# A nanobody against a DUF2442 domain protein

Target, from a DUF2442 domain-containing protein of cf. Phormidesmis sp. LEGE 11477: MAVYEDDRLAVSAHYLASSRELELTLDDGSRHLIPVDRLEMVESIADAYVLIAKPTDGQLSDVKVWGGGTAVYWEPIEQVFRVNELIAGVYGRPAWMESVSISV

Starting binder, a nanobody: QVQLVESGGGSVQAGGSLRLSCAASGSTSGIVNLGWFRQAPGKEREGVAALIVKSGTTYYADSVKGRFTVSLDNAKNTVYLQMNSLKPEDTALYYCAAIALVPIGGDGTRDKFYWGQGTQVTVSA

Co-folded model of the target and the binder:
């Protein structure tokens, strides 16, 4: 099994509203689809972190690649995810991952 | 938490040079990316330069390639942007930016991004 020791690099990121997926194209040409509703998106309220309201297609359409391609971000909703984590299927904290694995 | 403080902005004539500095403080051990963005009035914020901390790899917007250089002093947690051959279209508020792995509550961490307050660069014809 090959283990990448360098960052995987996205060259593009697009939101697919019809399926609510993030489409990543990496520098090796591979294409990955990430279900955005499985991503743990949080905000800080009164010294705690809580889930944000389910993002709309409008909010999700503004996804951009962070310089260098190591991450993607949604500035209006203040969310960033590293590409290596997304490709590995890591979408949030362990408790979150347990909760979304049930729905699959 | 990560705090980013920019300095070095100012006014310069076209063809001139400026060097921007950004000091990072707080929980800096988790920083994985550092870079510079800029925003001119009425425009979207755009990436100018980026540096991957682990590899030292740098990236530049096409509009600044060959004129701007990003660098990092790890000992000082300070990222620099050397801007040469400045043009009036480089006039903007320049933001230092970082991505860091930070605690977000409970038993885990998440990536977060941070912006500085910005430093104004004005290039006159």
């Amino acid at each position: 099994m090959a283990v990448y020791e360098d960052d995987r690099l996205a060259v593009s990121a697009h939101y697919l509203a019809s399926s609510r997926e993030l489409e990543l194209t990496l520098d090796d040409g591979s294409r990955h689809l990430i279900p955005v509703d499985r991503l743990e998106m949080v905000e800080s309220i009164a010294d705690a972190y809580v889930l944000i309201a389910k993002p709309t297609d409008g909010q999700l359409s503004d996804v951009k690649v962070w310089g260098g391609g190591t991450a993607v971000y949604w500035e209006p909703i203040e969310q960033v995810f590293r590409v290596n984590e997304l490709i590995a299927g890591v979408y949030g904290r362990p408790a979150w991952m347990e909760s979304v694995s049930i729905s699959v | 938490q990560v705090q980013l403080v920019e300095s070095g902005g100012g006014s310069v004539q076209a063809g001139g040079s400026l060097r921007l500095s950004c000091a990072a403080s707080g929980s800096t051990s988790g920083i994985v990316n550092l870079g510079w963005f800029r925003q001119a009035p009425g425009k979207e914020r755009e990436g100018v330069a980026a540096l991957i901390v682990k590899s030292g790899t740098t990236y530049y917007a096409d509009s600044v390639k060959g004129r701007f250089t990003v660098s990092l002093d790890n000992a000082k947690n300070t990222v620099y942007l050397q801007m040469n051959s400045l043009k009036p279209e480089d006039t903007a508020l320049y933001y230092c930016a970082a991505i860091a792995l930070v605690p977000i509550g409970g038993d885990g961490t998440r990536d977060k991004f941070y912006w500085g307050q910005g430093t104004q660069v004005t290039v006159s014809a």

The site centers on target strands bearing Trp66, Tyr73 and Val80, a hydrophobic surface bordered by charged Lys64, Glu75 and Arg82. The binder meets Trp66 with its framework and its CDR1 and CDR3 loops. CDR2 lies by target Gly67, Gly68 and Thr70, while CDR3 extends to target Tyr49 and Arg93.

All structures and binding effects here come from computation, not experiment. Numbering is sequential along each chain, with no antibody scheme. Each step edits the working design, the best binder so far, and is compared with it.

## 1. Binder Gly105 and Arg110

The edits, both in CDR3, are glycine 105 to isoleucine and arginine 110 to proline. The glycine's backbone hydrogen-bonds to target Arg93, and the arginine rests on target Phe81. The pair is predicted to destabilize the complex and is dropped. Pro110 reaches target Val42, Tyr49 and Arg93, but the hydrogen bond disappears and binder Ile104 leaves target Val42 and Tyr49. Both edits restrict the backbone and may reshape the loop.

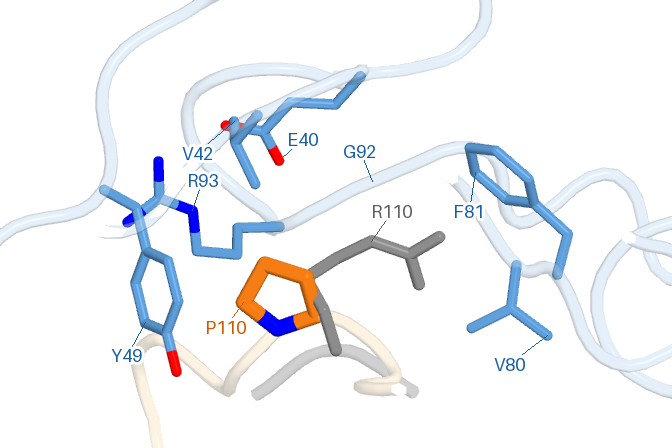
Arginine 110 to proline near target Val42, Tyr49, Phe81 and Arg93, with the old side chain gray, the new one orange and target residues blue. Here and below, any dashes link polar atoms that lie close in one sampled model; the text goes by what most predictions agree on, which may be fewer bonds.

## 2. Binder Asp111

Aspartate 111 to lysine reverses the charge of a CDR3 residue that forms a salt bridge with target Arg82. A large destabilization is predicted, and the edit is rejected. The variant has no reliable placement on the target, probably because an attraction to the arginine has become a repulsion.

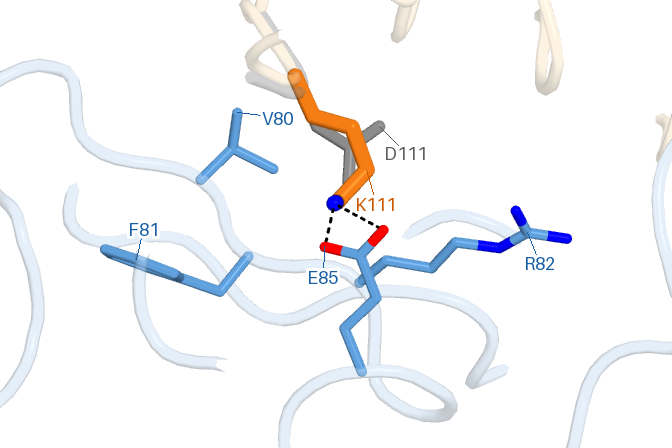
Aspartate 111 to lysine, with target Val80, Phe81, Arg82 and Glu85.

## 3. Binder Asp107 and Phe113

Aspartate 107 to isoleucine accompanies phenylalanine 113 to tyrosine in CDR3. The aspartate grazes target Arg93, Pro94 and Ala95; the phenylalanine sits among target Trp66, Tyr73, Val80 and their neighbors. Together they are predicted to destabilize the complex greatly, and neither is kept. The binding arrangement becomes uncertain. The added hydroxyl may fit poorly in a hydrophobic site, although the lost charge could also matter.

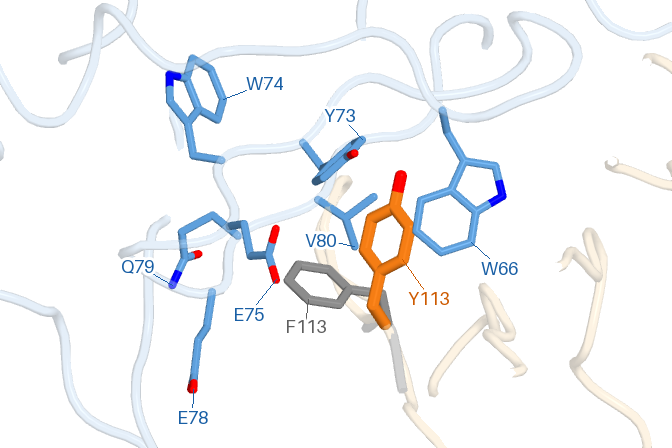
Phenylalanine 113 to tyrosine, laid onto the earlier pose, with target Trp66, Tyr73, Glu75 and Val80.

## 4. Binder Asn33

Asparagine 33 to leucine alters a CDR1 residue that touches target Trp66 and hydrogen-bonds to target Thr70. This edit is predicted to stabilize the complex and enters the working design. Leu33 gives up the hydrogen bond and lies against target Trp66 and Gly67, while binder Ala50 also comes to meet the tryptophan. Covering the indole ring with nonpolar carbon appears to be worth more than the polar contact.

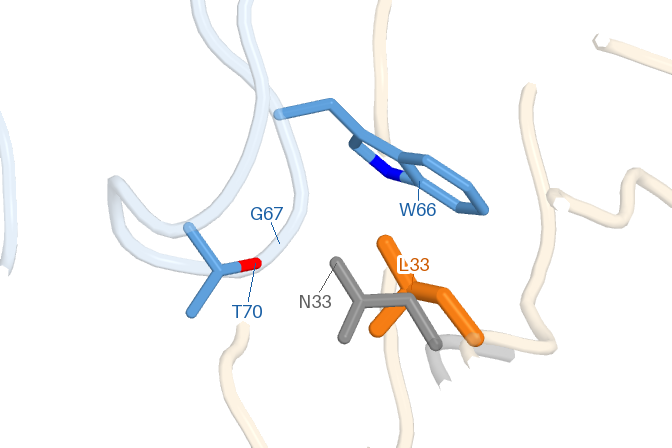
Asparagine 33 to leucine beside target Trp66, Gly67 and Thr70.

## 5. Binder Leu101 and Asp107

This step combines leucine 101 to phenylalanine with aspartate 107 to tyrosine. In CDR3, the leucine brushes target Arg82 and the aspartate lies on target Pro94. The prediction is a much less stable complex, so both are discarded. Phe101 settles against target Arg82, but Tyr107 finds no lasting partner. Removing an acid near target Arg93 may hurt, though either ring could disturb the loop.

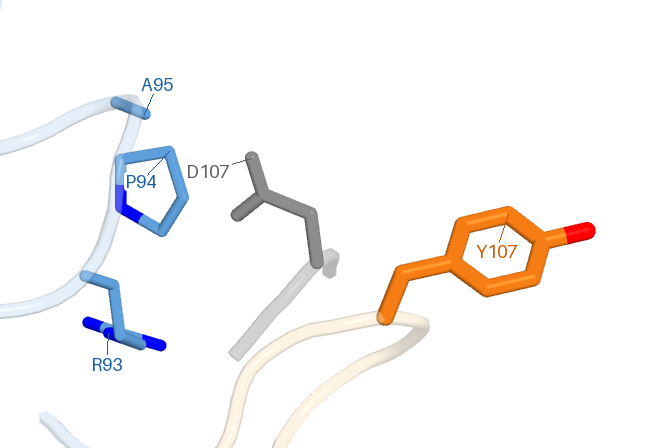
Aspartate 107 to tyrosine near target Arg93, Pro94 and Ala95.

## 6. Binder Ile99 and Ile104

The CDR3 edits are isoleucine 99 to phenylalanine and isoleucine 104 to leucine. The first position contacts target Trp66 and Val80, the second target Tyr49 and Arg93. They are predicted to destabilize the complex severely and are abandoned. No dependable binding geometry emerges. Both remain hydrophobic, so shape is the likely problem, perhaps a ring too bulky for the space beside target Trp66.

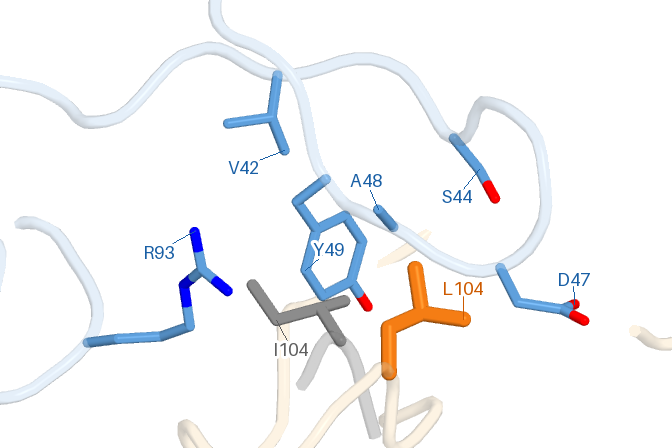
Isoleucine 104 to leucine among target Val42, Tyr49 and Arg93.

## 7. Binder Ala97

Alanine 97 to glycine removes a methyl group that rests on target Trp66 at the base of CDR3. The predicted destabilization is large, and alanine stays. Gly97 hardly reaches the tryptophan. The edit probably leaves a gap in close packing and also loosens the backbone that supports the loop.

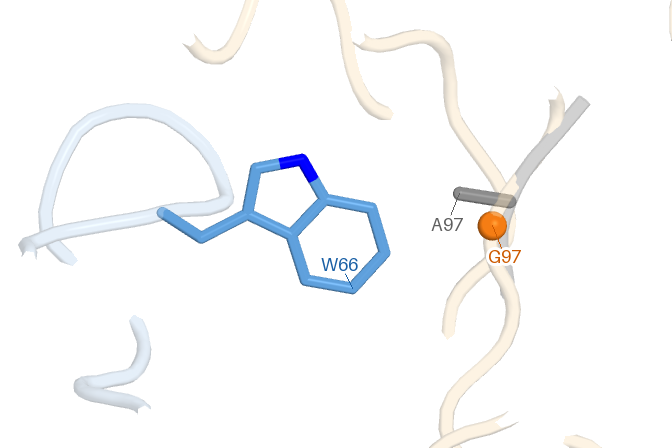
Alanine 97 to glycine next to target Trp66.

## 8. Binder Gly105 and Phe113

Glycine 105 to glutamate is paired with phenylalanine 113 to isoleucine. The glycine hydrogen-bonds to target Arg93, and the phenylalanine contacts target Trp66, Tyr73 and Val80. Predicted to destabilize the complex, the pair is set aside. Glu105 loses the backbone bond without gaining a salt bridge, and Ile113 retains only target Val80. Isoleucine branches close to the backbone and may fall short of the aromatic rings; either loss could explain the result.

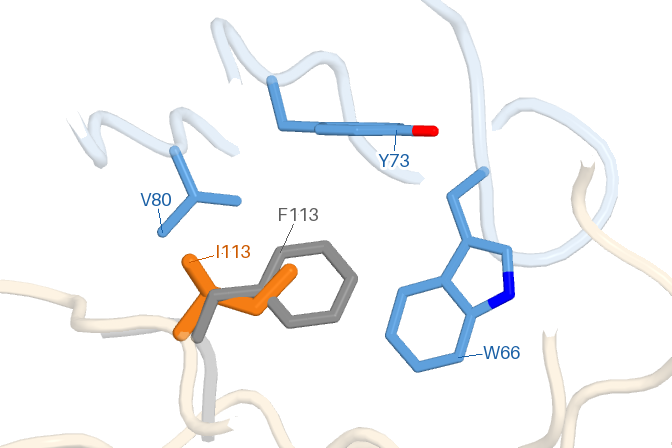
Phenylalanine 113 to isoleucine, with target Trp66, Tyr73 and Val80.

## 9. Binder Ile99 and Asp111

Here isoleucine 99 to methionine joins aspartate 111 to leucine. The isoleucine touches target Trp66 and Val80, while the aspartate pairs with target Arg82. The edits are predicted to destabilize the complex and are not retained. Met99 adds contact with target Ala71, and Leu111 lies on target Val80 and Arg82. This extra packing may not repay the lost salt bridge or the cost of ordering a flexible methionine.

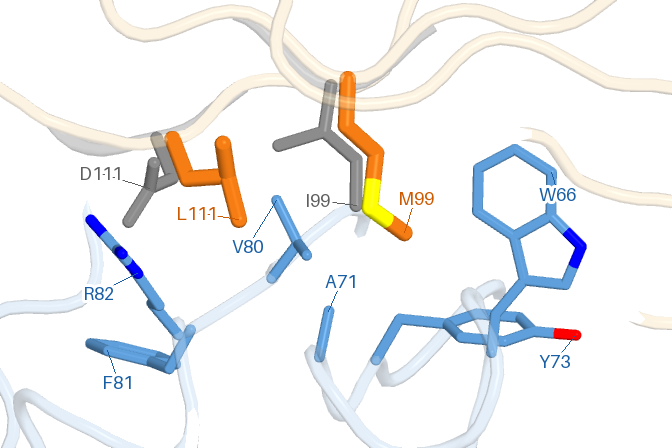
Isoleucine 99 to methionine and aspartate 111 to leucine, with target Trp66, Ala71, Val80 and Arg82.

## 10. Binder Leu34

Leucine 34 to methionine changes a CDR1 residue only marginally in contact with target Trp66. Predicted stability is essentially unchanged, and leucine remains. Met34 is just as peripheral, which probably explains why a similar side chain makes little difference.

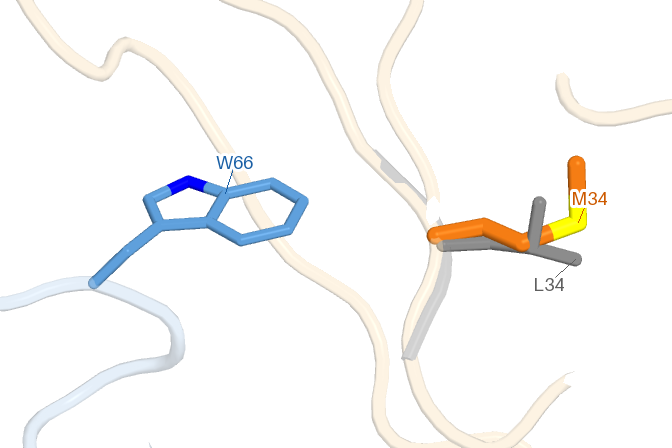
Leucine 34 to methionine near target Trp66.

## 11. Binder Leu101 and Asp111

The edits are leucine 101 to isoleucine and aspartate 111 to phenylalanine. Both original residues meet target Arg82, the leucine faintly and the aspartate through its salt bridge. The combination is predicted to destabilize the complex and is dropped. Ile101 makes no persistent contact, while Phe111 lies against target Arg82 and Glu85. A bulky ring seems a poor exchange for the ion pair, though its effect is not isolated.

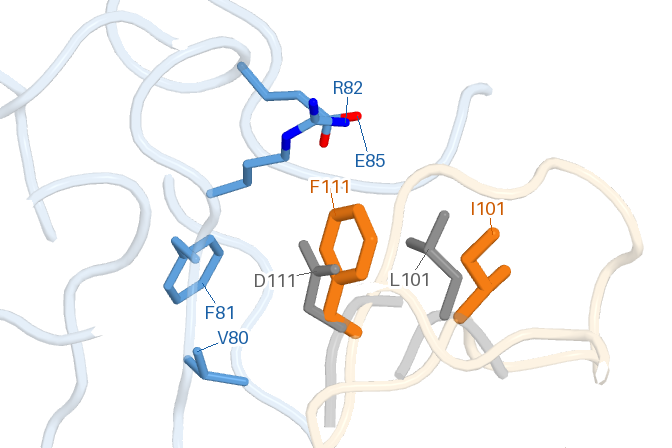
Aspartate 111 to phenylalanine and leucine 101 to isoleucine, with target Val80, Arg82 and Glu85.

## 12. Binder Val32

Valine 32 to leucine lengthens a CDR1 side chain that just reaches target Arg82. The edit is predicted to leave stability about the same and is not adopted. Leu32 meets the arginine more fully, and binder Val102 gains a backbone hydrogen bond to target Tyr49. However, CDR3 loses packing on target Arg93 and Pro94, so gains and losses may cancel.

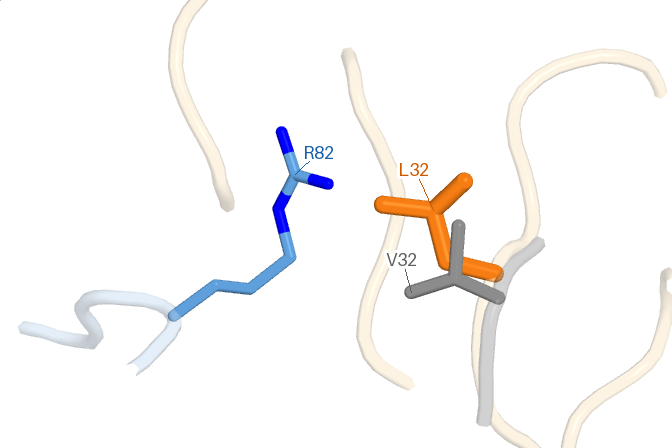
Valine 32 to leucine beside target Arg82.

## 13. Binder Phe113

Phenylalanine 113 to leucine replaces the ring that contacts target Trp66, Tyr73 and Val80. The predicted effect on the complex is neutral, and the working design stands. Leu113 keeps those partners, as isoleucine did not. The position seems to need nonpolar bulk with sufficient reach, whether aromatic or aliphatic.

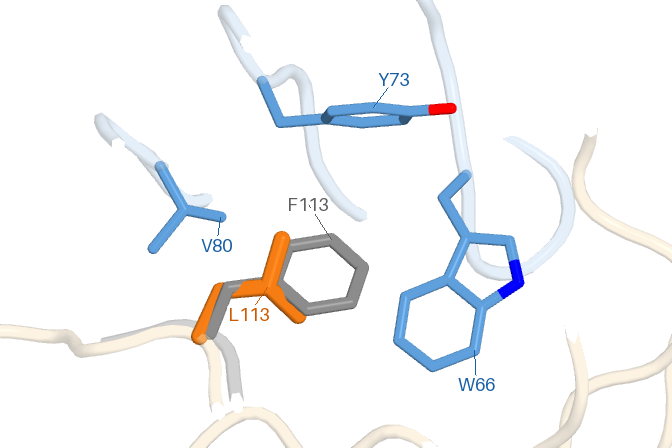
Phenylalanine 113 to leucine among target Trp66, Tyr73 and Val80.

## 14. Binder Ile52 and Asp111

Isoleucine 52 to aspartate comes with aspartate 111 to proline. The CDR2 isoleucine skims target Asp7 and Thr70; the aspartate holds the salt bridge to target Arg82. The pair is predicted to stabilize the complex, and both are carried forward. Pro111 rests on target Val80 and Arg82, while binder Ile104 and Arg110 gain contact with target Val42 and Arg93, respectively.

The salt bridge is thus dispensable. Leucine had the same partners, so proline's distinction may lie in stiffening CDR3 into a suitable shape. Asp52 sits near the like charge of target Asp7, which explains no gain, but neither edit can be credited alone.

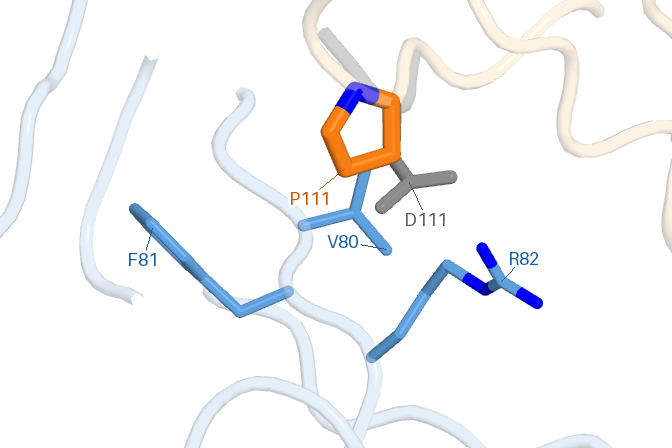
Aspartate 111 to proline against target Val80, Phe81 and Arg82.

## 15. Binder Tyr59 and Ala97

This step makes tyrosine 59 to asparagine and alanine 97 to phenylalanine. The CDR2 tyrosine covers target Leu9, Gly67, Gly68 and Thr70, and the alanine abuts target Trp66. A far less stable complex is predicted, and both edits are rejected. The binder shifts: both new residues touch target Trp66, while binder Leu33 loses it. The larger side chain at 97 may push the surfaces apart just as the tyrosine's broad support is removed.

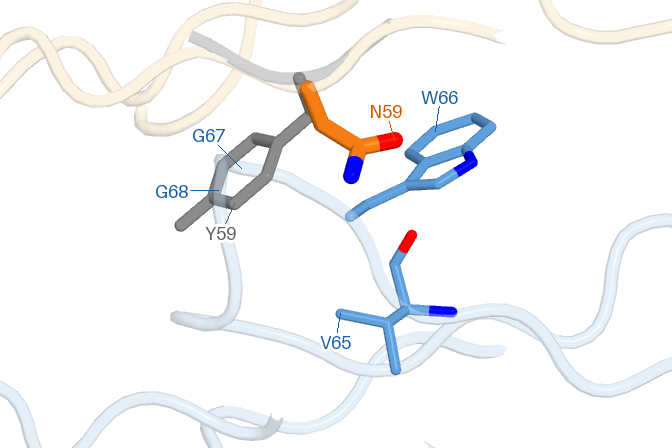
Tyrosine 59 to asparagine, with the old binder laid onto the new pose, near target Trp66, Gly67 and Gly68.

## 16. Binder Asp107 and Phe113

Aspartate 107 to glutamate is combined with phenylalanine 113 to leucine. The aspartate now only grazes target Arg93 and Pro94; the phenylalanine contacts target Trp66, Tyr73 and Val80. These edits are predicted to stabilize the complex and join the working design. Leu113 preserves the ring's partners, and Glu107 reaches onto target Pro94 while keeping the negative charge. Because the leucine was neutral alone, the longer acid is the likelier source, although the surrounding loop has changed since then.

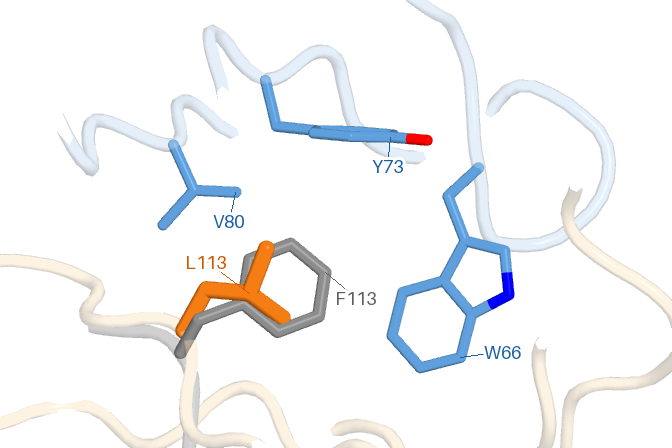
Phenylalanine 113 to leucine, with target Trp66, Tyr73 and Val80.

## 17. Binder Gly35 and Lys54

The edits are glycine 35 to histidine in CDR1 and lysine 54 to phenylalanine in CDR2. The glycine lies at the edge of target Trp66, and the lysine has no regular partner. They are predicted to destabilize the complex sharply and are discarded. The binder cannot be placed with confidence. Histidine may crowd the tryptophan, though the new phenylalanine could contribute.

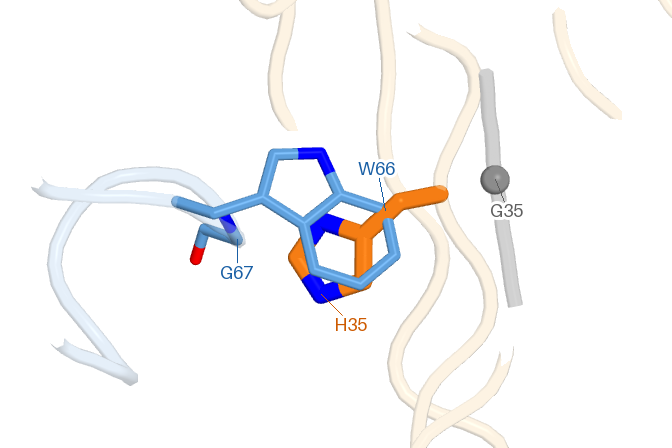
Glycine 35 to histidine, laid onto the earlier pose, near target Trp66 and Gly67.

## 18. Binder Gly35 and Gly105

Glycine 35 to histidine is now paired with glycine 105 to leucine. The first glycine borders target Trp66, and the second hydrogen-bonds to target Arg93. The predicted destabilization is large, so both glycines stay. His35 contacts target Trp66 and hydrogen-bonds to the backbone of target Gly67, but the binder moves, and its Leu33 and Ala50 leave the tryptophan. Leu105 loses the bond to target Arg93. The histidine's new contacts seem to displace better ones.

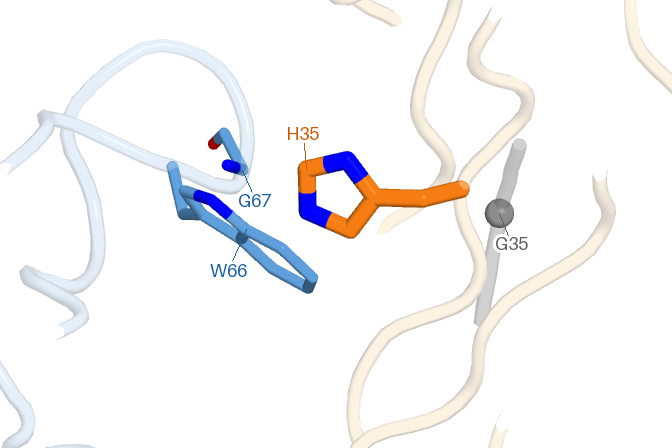
Glycine 35 to histidine against target Trp66 and Gly67.

## 19. Binder Ser55

Serine 55 to threonine adds a methyl group to a CDR2 residue with no stable target contact. No appreciable change in stability is predicted, and serine is retained. Thr55 also lacks a partner, so the position probably contributes little.

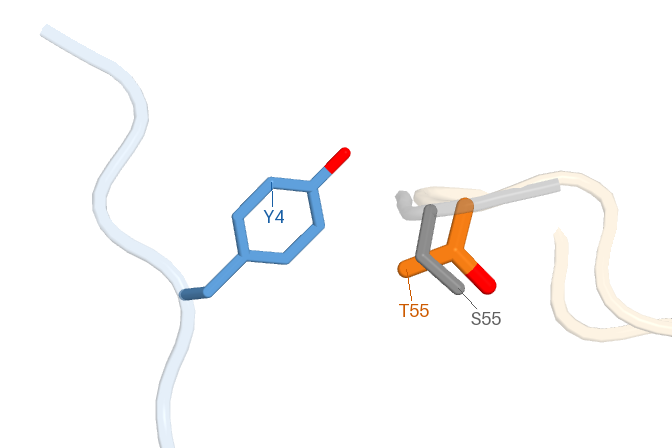
Serine 55 to threonine, with target Tyr4.

## The final design and what the target wants

The best design is the one from step 16: QVQLVESGGGSVQAGGSLRLSCAASGSTSGIVLLGWFRQAPGKEREGVAALDVKSGTTYYADSVKGRFTVSLDNAKNTVYLQMNSLKPEDTALYYCAAIALVPIGGEGTRPKLYWGQGTQVTVSA

It carries binder Leu33, Asp52, Glu107, Pro111 and Leu113. Its interface is modelled with confidence, and the complex is predicted to be far more stable than at the start.

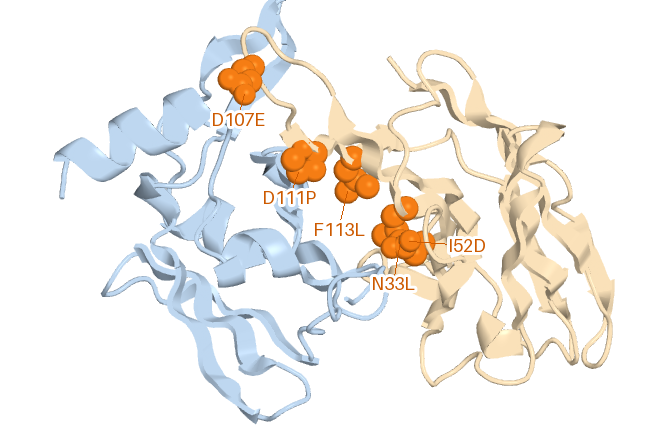
The final complex, with the target pale blue, the binder pale orange and side chains that differ from the start as orange spheres.

The predictions favor close nonpolar packing around target Trp66, Tyr73 and Val80. In the binder, that means leucine at 33, alanine at 97, isoleucine at 99 and leucine or phenylalanine at 113, supported by Phe37 and Ala50. Binder Tyr59 covers the adjoining glycine loop, and Gly35 appears to leave necessary room.

Along CDR3, the favored combination is Ile104 against target Val42, Tyr49 and Arg93, Gly105 for the backbone bond to target Arg93, glutamate at 107 and proline at 111. At the rim, binder Glu44, Arg45 and Arg110 form modelled salt bridges with target Lys64, Glu75 and Glu85, respectively.

The clearest things to avoid are a positive charge at binder 111, facing target Arg82, and loss of the methyl group at binder 97. On the weaker evidence of paired edits, the predictions also disfavor rings at binder 35, 97 and 99, any side chain at 105, and bulky uncharged residues at 107.